# Minibinder variants against a DUF3892 protein

The target was a DUF3892 domain-containing protein from Bacillales.

Target sequence: MNGEQLTAVYRNNNGEIISFQTSGGRIISYRKALVEAENGVIEGIHIDENEDGSMQLNPSDASSFDDFPSLY

Starting binder sequence: PSETLREFIEAIEDLLKKGVSLRRLNKIERLAISMIRDAEKYSERIQDITETVLEYIRDLKTPRARDDEHAEVVLYVTKLNLEELIREVAAQ

Backbone model:
Amino acid sequence: MNGEQLTAVYRNNNGEIISFQTSGGRIISYRKALVEAENGVIEGIHIDENEDGSMQLNPSDASSFDDFPSLY
Amino acid sequence: PSETLREFIEAIEDLLKKGVSLRRLNKIERLAISMIRDAEKYSERIQDITETVLEYIRDLKTPRARDDEHAEVVLYVTKLNLEELIREVAAQ
Repeated sequence: MNGEQLTAVYRNNNGEIISFQTSGGRIISYRKALVEAENGVIEGIHIDENEDGSMQLNPSDASSFDDFPSLY
Repeated sequence: PSETLREFIEAIEDLLKKGVSLRRLNKIERLAISMIRDAEKYSERIQDITETVLEYIRDLKTPRARDDEHAEVVLYVTKLNLEELIREVAAQ
């Protein structure tokens, strides 16, 4: 287990994910989490491409981030 | 810490204490950009935090931040990143 994991989410009242907490104690933006997933820094997530070409993070070992603790 | 880093921390504290204004947001953005350009003066961890704060400051200038509840969450995660920055500076 050499990479960091996402452990929790910070959401607004519309349910949009603003940031993640990592196992390394960092609070990072959604965009930064995408970059780090692409670079292998964060494990246990994968990137899906939407039809409009935008990228979406999804957990590999859960059905969605809805299963993650929300810390806000 | 460098004068720029000290000003950056103080500017964020000012925003959190006194509230959001374009003047405060622009000051923080200018300081963040200066620190990113002067990357050799700062650890990778400090640069990471600075880039993350810059992203949140820019979000606060978007129409999404007109929603007070959205802005409140963004300010909260900005505060958490400021606390990390202060701890990182103290560890050096």

Every structure and outcome here was predicted by computation, and none came from a measurement.

## Helix 4 and the target's tyrosines

The first variant put Val73→Met into the starting binder, which served as the template. Val73, on helix 4, sat among target Arg11, Asn12, Ile18 and Tyr72. The variant was far inferior by the score, and no reliable binding pose emerged. Methionine is longer and more flexible than valine, and probably overfilled a space suited to a compact side chain.

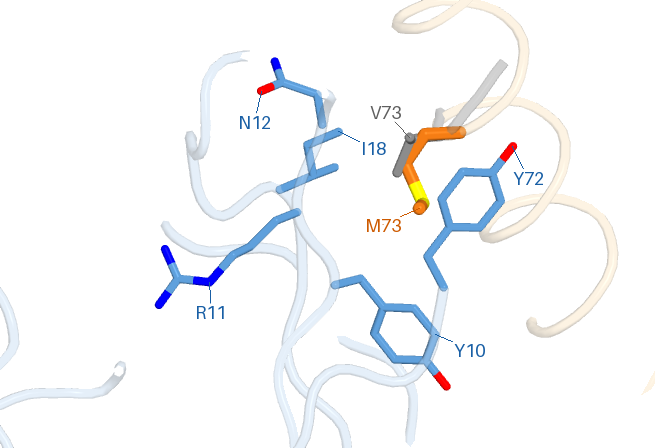
Binder Val73→Met, with the old side chain in gray, the new one in orange, and target Tyr10, Arg11, Asn12, Ile18 and Tyr72 in blue. Only one of the repeated predictions is pictured each time, with dashes for its possible hydrogen bonds; the text follows the consensus of the predictions, so the two can differ.

Tyr76→Trp enlarged a ring one turn along the helix, where the tyrosine lay against target Tyr10 and Tyr72. By the score, this variant was about level with the template, and it was not kept. Tryptophan touched the same tyrosines, and binder Glu72 gained a hydrogen bond to target Tyr72. The site appeared to accept either aromatic residue without rewarding the larger one.

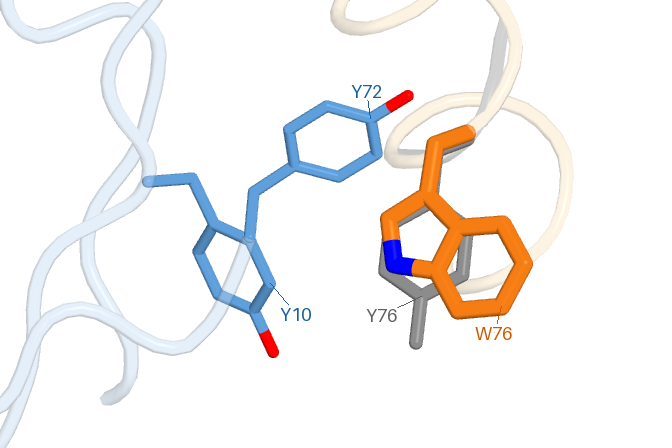
Tyr76→Trp beside target Tyr10 and Tyr72.

Glu69→Asn + Val77→Leu changed two helix 4 residues. Glu69 had touched and hydrogen-bonded to target Asn13, while Val77 rested on target Tyr10, Ser19 and Ile27. The pair proved superior by the score and became the template. Asn69 bonded to the backbone of Asn13, and Leu77 exchanged Ile27 for target Ile18. Binder His70 also reached Ile18 and binder Glu72 engaged target Tyr72, although binder Tyr56 lost its contacts with target Ser29. A short, neutral amide may have suited the target's loop, but this variant alone could not separate the two mutations.

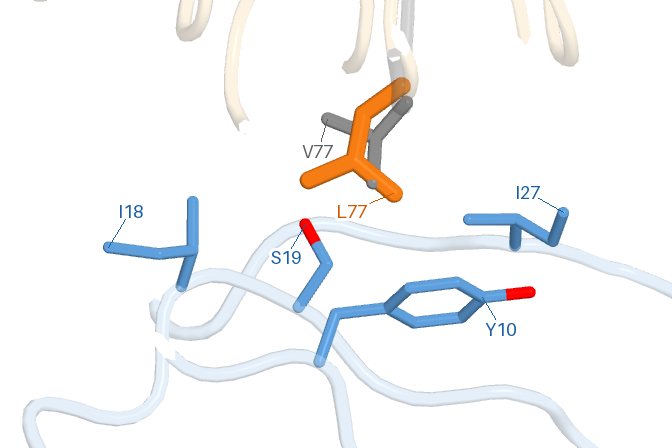
Val77→Leu among target Tyr10, Ile18, Ser19 and Ile27.

## The middle of helices 3 and 4

Next came Glu55→Gln + Leu77→Asn. Glu55, on helix 3, formed a salt bridge with target Arg31, and Leu77 lay on target Tyr10, Ile18 and Ser19. The result was far inferior by the score, with no dependable placement of the binder. Glutamine lacks the charge for a salt bridge, and asparagine is a polar partner for a largely hydrophobic patch, so either could have been responsible.

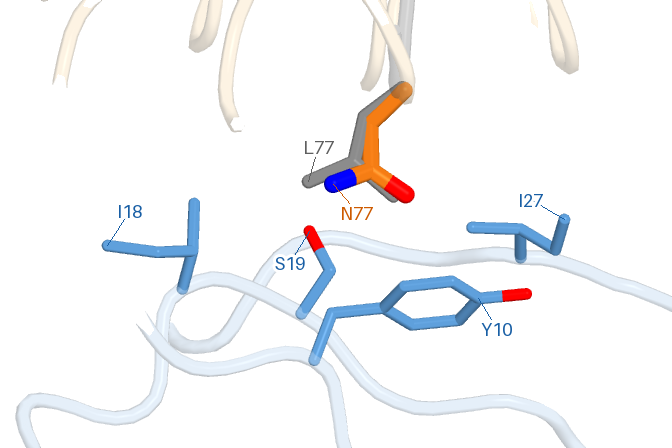
Leu77→Asn laid onto the template's pose, with target Tyr10, Ile18, Ser19 and Ile27.

Glu55→Leu + Asp67→Leu replaced the same partner of target Arg31, along with a binder loop residue that only grazed target Asn14. By the score the variant was markedly inferior, and its pose was uncertain. Since Asp67 made so little contact, the missing salt bridge seemed the likelier cause, though a leucine in the loop may have carried its own cost.

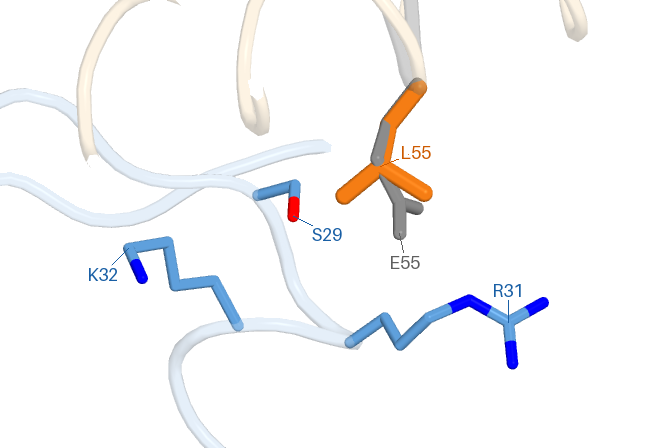
Glu55→Leu overlaid on the template's pose near target Ser29, Arg31 and Lys32.

Thr52→Gln altered a helix 3 residue that leaned on target Ile28. This single mutation left the design far inferior by the score and without a trustworthy complex. The helix probably ran too close to the target's strand here to accommodate a longer side chain with a polar tip.

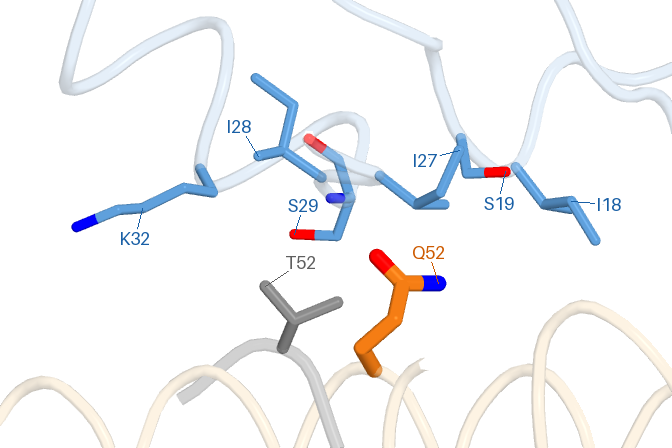
Thr52→Gln with target Ile27, Ile28, Ser29 and Lys32.

Val73→Gln returned to helix 4, where the valine in this template touched target Asn12 and Tyr72. The variant was inferior by a wide margin in the score, and the binder found no convincing position. Polar glutamine had fared like nonpolar methionine, which suggested that size and shape were the constraint.

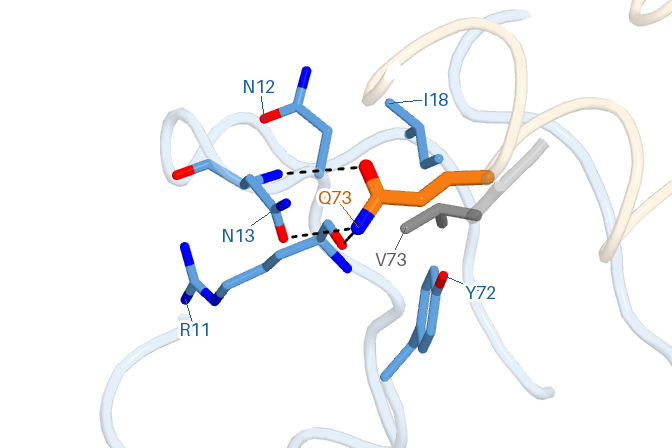
Val73→Gln among target Arg11, Asn12, Asn13, Ile18 and Tyr72.

Glu51→Asp + Leu77→Tyr shortened a helix 3 acid paired with target Lys32 and enlarged the residue on target Tyr10, Ile18 and Ser19. The score put the variant far inferior to the template, and its contacts could not be read with confidence. Tyrosine may have been too bulky against the strands, or aspartate too short to reach the lysine.

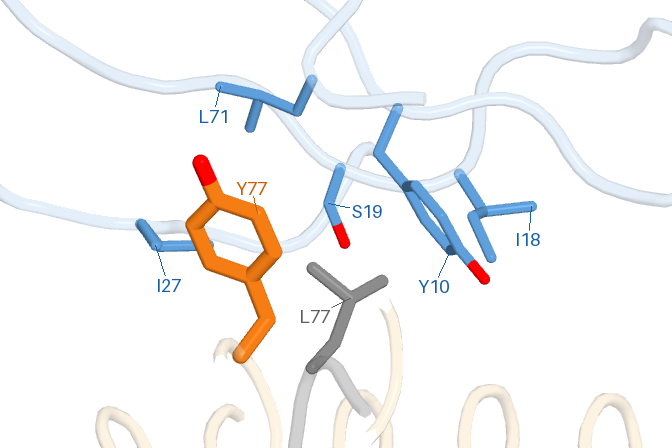
Leu77→Tyr with target Tyr10, Ile18, Ser19, Ile27 and Leu71.

## The edges near target Arg26 and Asn13, and the core between them

Arg45→Asn + Asn69→Tyr altered both ends of the interface. Arg45, on helix 3, lay against the like-charged target Arg26, and Asn69 bonded to the backbone of target Asn13. This variant was much inferior by the score and gave no credible pose. Any relief of charge repulsion was apparently outweighed, perhaps by placing a large ring where a small amide had met the loop.

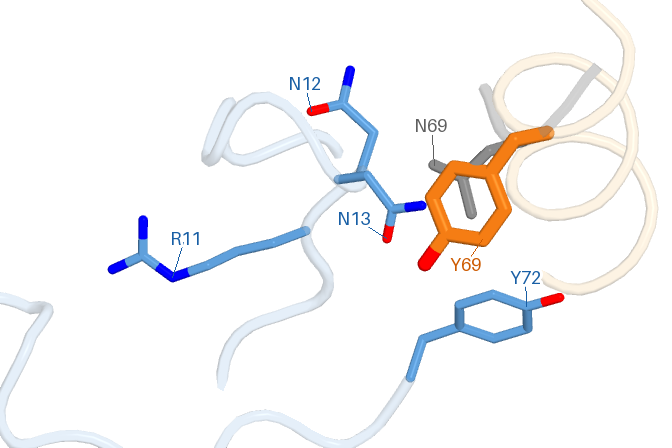
Asn69→Tyr laid onto the template's pose beside target Arg11, Asn12, Asn13 and Tyr72.

In Arg45→Val + Val73→His, the arginine beside target Arg26 was replaced together with the valine touching target Asn12 and Tyr72. The design came out far inferior by the score, its binding mode unresolved. Crowding by the histidine ring would agree with the earlier variants at position 73, although valine, which is less suited to helices than arginine, could also have contributed at 45.

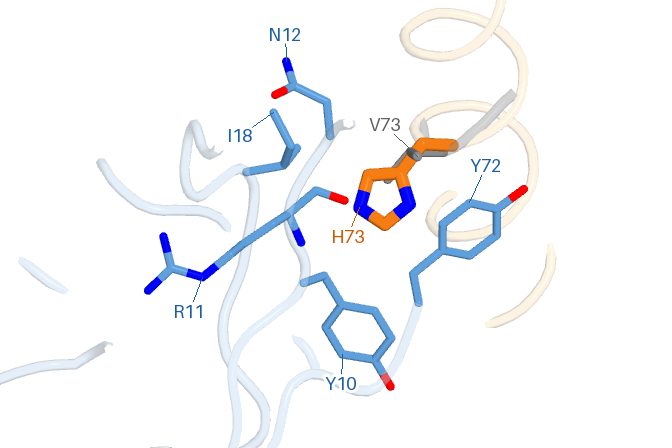
Val73→His superposed on the template's pose among target Tyr10, Arg11, Asn12, Ile18 and Tyr72.

Arg45→Gln + Asp48→Glu changed adjacent turns of helix 3. Arg45 touched target Arg26, while Asp48 formed salt bridges with target Arg26 and Lys32 and lay near target Glu36. By the score the pair was greatly inferior, and no firm pose was obtained. The longer acid might have fitted poorly between its positive partners or approached Glu36, but the loss of Arg45 could equally have mattered.

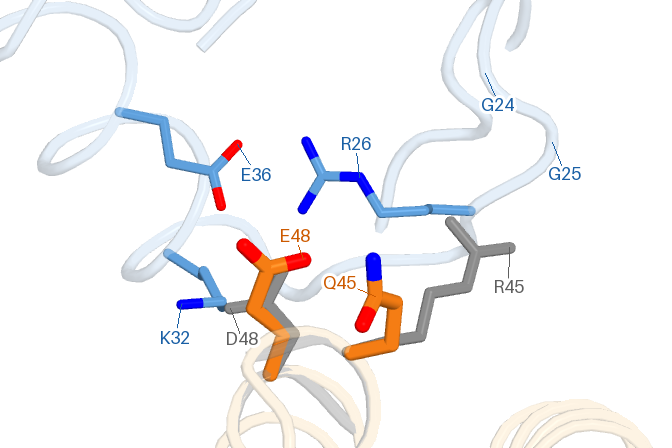
Arg45→Gln + Asp48→Glu laid onto the template's pose near target Arg26, Lys32 and Glu36.

Thr52→Val + Leu77→Trp made the contact with target Ile28 nonpolar and put a large ring in place of the leucine on target Tyr10, Ile18 and Ser19. It was far inferior by the score, and the binder shifted. Val52 touched target Ile27, Ile28 and Ser29, while Trp77 left the leucine's patch to lie on target Leu71 and bond to its backbone. Binder Glu44 paired with target Lys32, and binder Glu51 moved from Lys32 to target Ser29 and Arg31. Salt bridges from binder Asp48 to target Arg26 and from binder Arg64 to target Glu16 disappeared. The tryptophan plausibly forced a poorer arrangement, though its effect was not isolated.

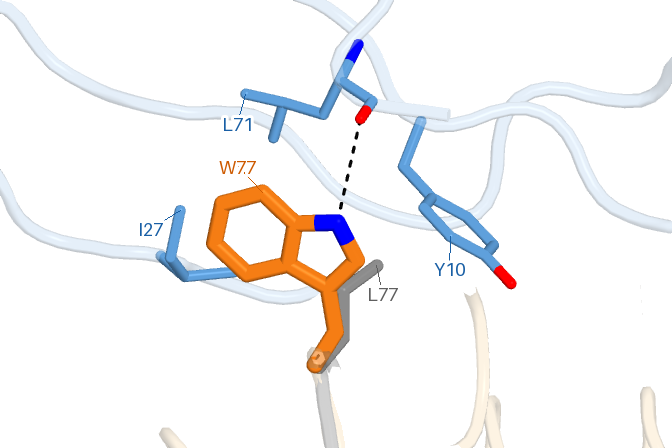
Leu77→Trp with target Tyr10, Ile27 and Leu71, the old binder laid onto the new pose.

With Arg45→Gln + Asn69→Arg, a positive charge was removed beside target Arg26 and another replaced the amide bonded to the backbone of target Asn13. The variant ranked as far inferior by the score and could not be placed reliably. Arginine may have been too long for the loop contact. Every replacement of Arg45 so far had come with a second mutation, so its own role remained unclear.

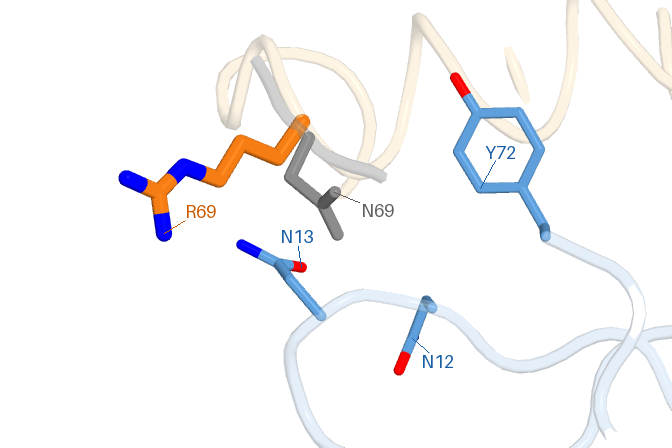
Asn69→Arg beside target Asn12, Asn13 and Tyr72.

## The target's strands and their charged border

Leu80→Gly removed a helix 4 side chain that covered target Tyr10 and Ile27. By the score this was a greatly inferior design, with no well-defined complex. Glycine offers almost no hydrophobic surface and tends to loosen helices, and both effects probably counted against it.

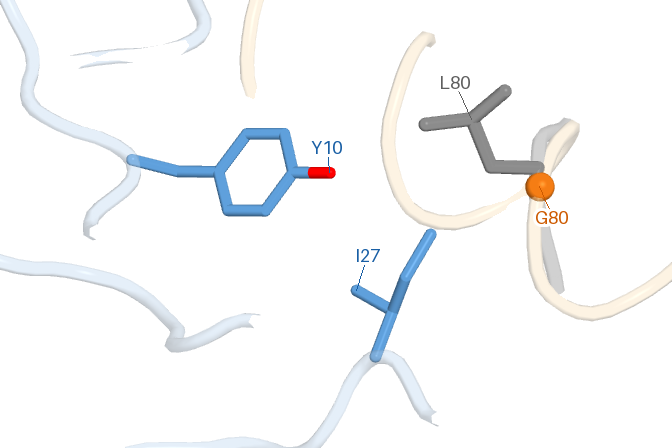
Leu80→Gly next to target Tyr10 and Ile27.

Asp48→Tyr + Glu51→Gln neutralized two acids on helix 3. Both had formed salt bridges with target Lys32, and Asp48 had also paired with target Arg26. The outcome was far inferior by the score, and the predicted pose was unreliable. This positive patch seemed to need an acidic partner, although the bulk of tyrosine was another possible cause.

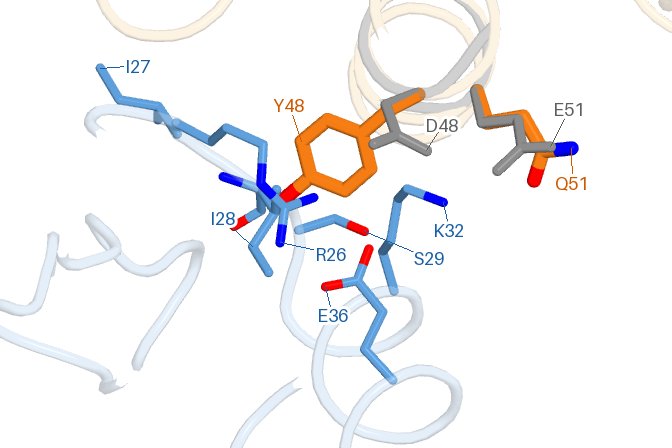
Asp48→Tyr + Glu51→Gln overlaid on the template's pose near target Arg26, Ile28, Lys32 and Glu36.

Leu77→Val restored the starting residue where leucine touched target Tyr10, Ile18 and Ser19. It was superior by the score and became the template. Val77 regained target Ile27 in place of Ile18, binder Tyr56 settled back on target Ser29, and binder Asn69 touched target Asn12, while binder Glu72 let go of target Tyr72. The smaller side chain probably let the helices seat better. The template now differed from the start only by Glu69→Asn, so that mutation accounted for the earlier gain, despite the leucine that had accompanied it.

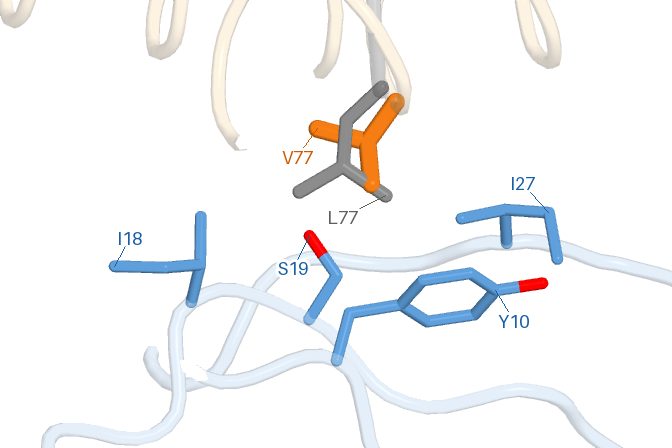
Leu77→Val among target Tyr10, Ile18, Ser19 and Ile27.

Tyr56→Thr shortened a helix 3 residue that hydrogen-bonded to target Ser19 and rested on target Ser29. The variant was markedly inferior by the score and lacked a dependable pose. Threonine retains a hydroxyl, but presumably could neither reach Ser19 nor replace the ring's flat surface.

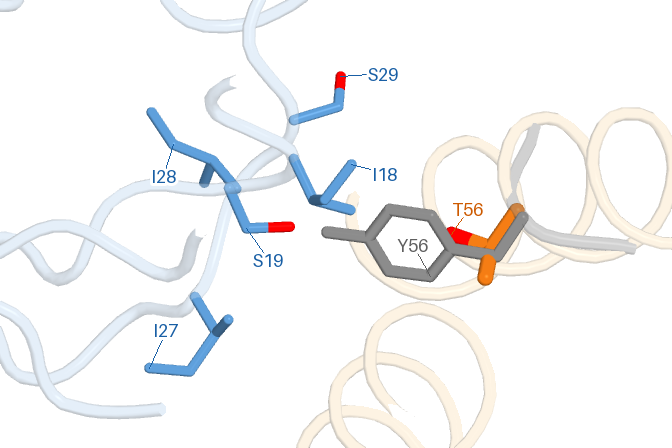
Tyr56→Thr laid onto the template's pose with target Ile18, Ser19, Ile27, Ile28 and Ser29.

Glu55→Asp + Glu84→Asp trimmed two acids by one carbon each. Glu55 had a hydrogen bond to target Ser29 and a salt bridge to target Arg31, and Glu84, on helix 4, bonded to the backbone of target Ile27. Far superior by the score, this variant became the template. Asp55 kept both interactions and also packed against Ser29 and Arg31, whereas Asp84 only brushed target Gly25. Binder Asn69 added a hydrogen bond to target Asn13, and the charges of binder Arg45 and target Arg26 were no longer close. A snugger fit at 55 was a plausible explanation, but neither mutation was tested alone.

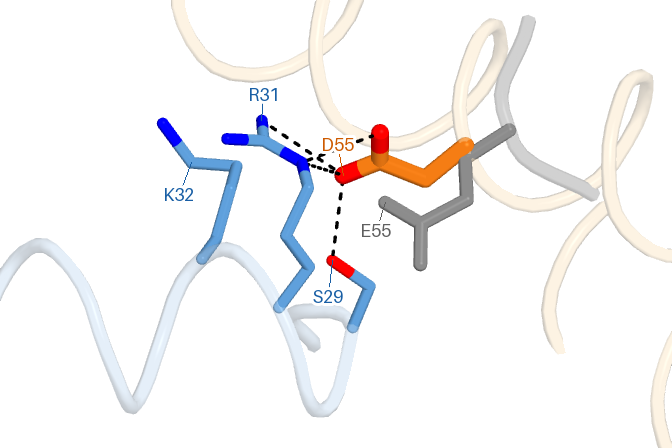
Glu55→Asp beside target Ser29, Arg31 and Lys32.

Asp55→Ser + Val77→Trp replaced the acid facing target Ser29 and Arg31 and the valine on target Tyr10, Ser19 and Ile27. By the score it was far inferior, with no convincing pose, and the template was retained. Serine could not form the salt bridge and tryptophan probably crowded the strands, so either might have been enough.

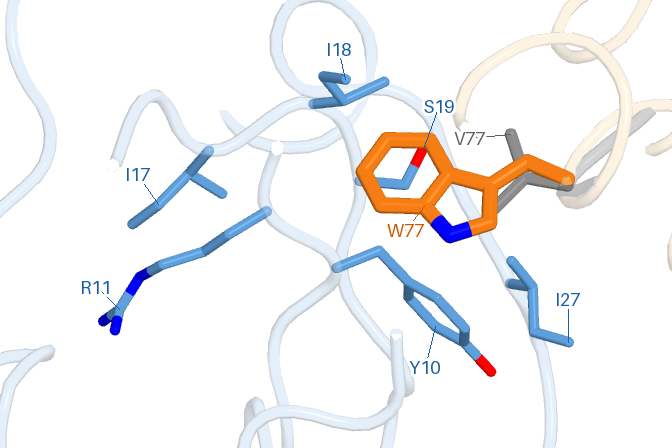
Val77→Trp superposed on the template's pose near target Tyr10, Ile18, Ser19 and Ile27.

## The whole interface

The best design carried Glu55→Asp + Glu69→Asn + Glu84→Asp. It was far superior to the start by the score, and its interface was predicted with confidence.

Final binder sequence: PSETLREFIEAIEDLLKKGVSLRRLNKIERLAISMIRDAEKYSERIQDITETVLDYIRDLKTPRARDDNHAEVVLYVTKLNLEDLIREVAAQ

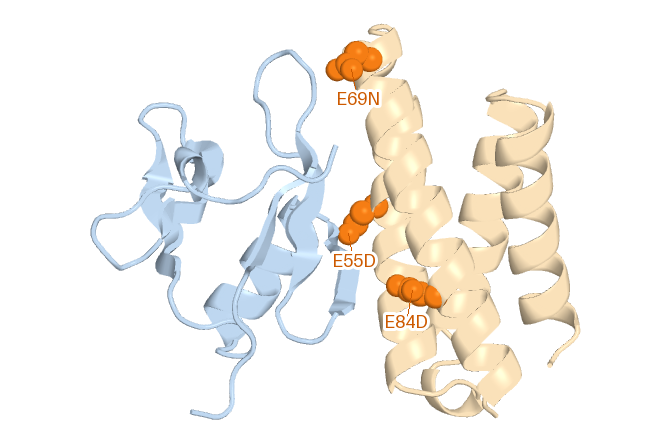
The final complex, with the target in pale blue, the binder in pale orange and the side chains that differ from the start as orange spheres.

The predictions favored a closely fitted hydrophobic face on helix 4, set against target Tyr10, Ile18, Ile27 and Tyr72. Valine was preferred at binder positions 73 and 77, leucine served at 80, and either tyrosine or tryptophan suited 76. At the edge, asparagine was favored over glutamate at 69, facing target Asn12 and Asn13. Binder His70, Val74 and Asn81 also made contacts but were never varied.

On helix 3, the favored design set acids against the target's positive residues: binder Asp48 with target Arg26 and Lys32, binder Glu51 with Lys32, and binder Asp55 with target Arg31. The advantage of aspartate at 55 was seen only together with aspartate at 84. Alongside these acids, compact binder Thr52 lay on target Ile28, and binder Tyr56 reached target Ser19 and Ser29.

Single mutations argued against longer side chains at binder positions 52, 73 and 77, and against cutting back Tyr56 or Leu80. Paired mutations suggested, less directly, avoiding neutral residues at 48, 51 and 55, large ones at 69, and polar or aromatic ones at 77. Overall, the predictions favored small hydrophobic side chains at the center of the interface, bordered by hydrogen bonds and complementary charges.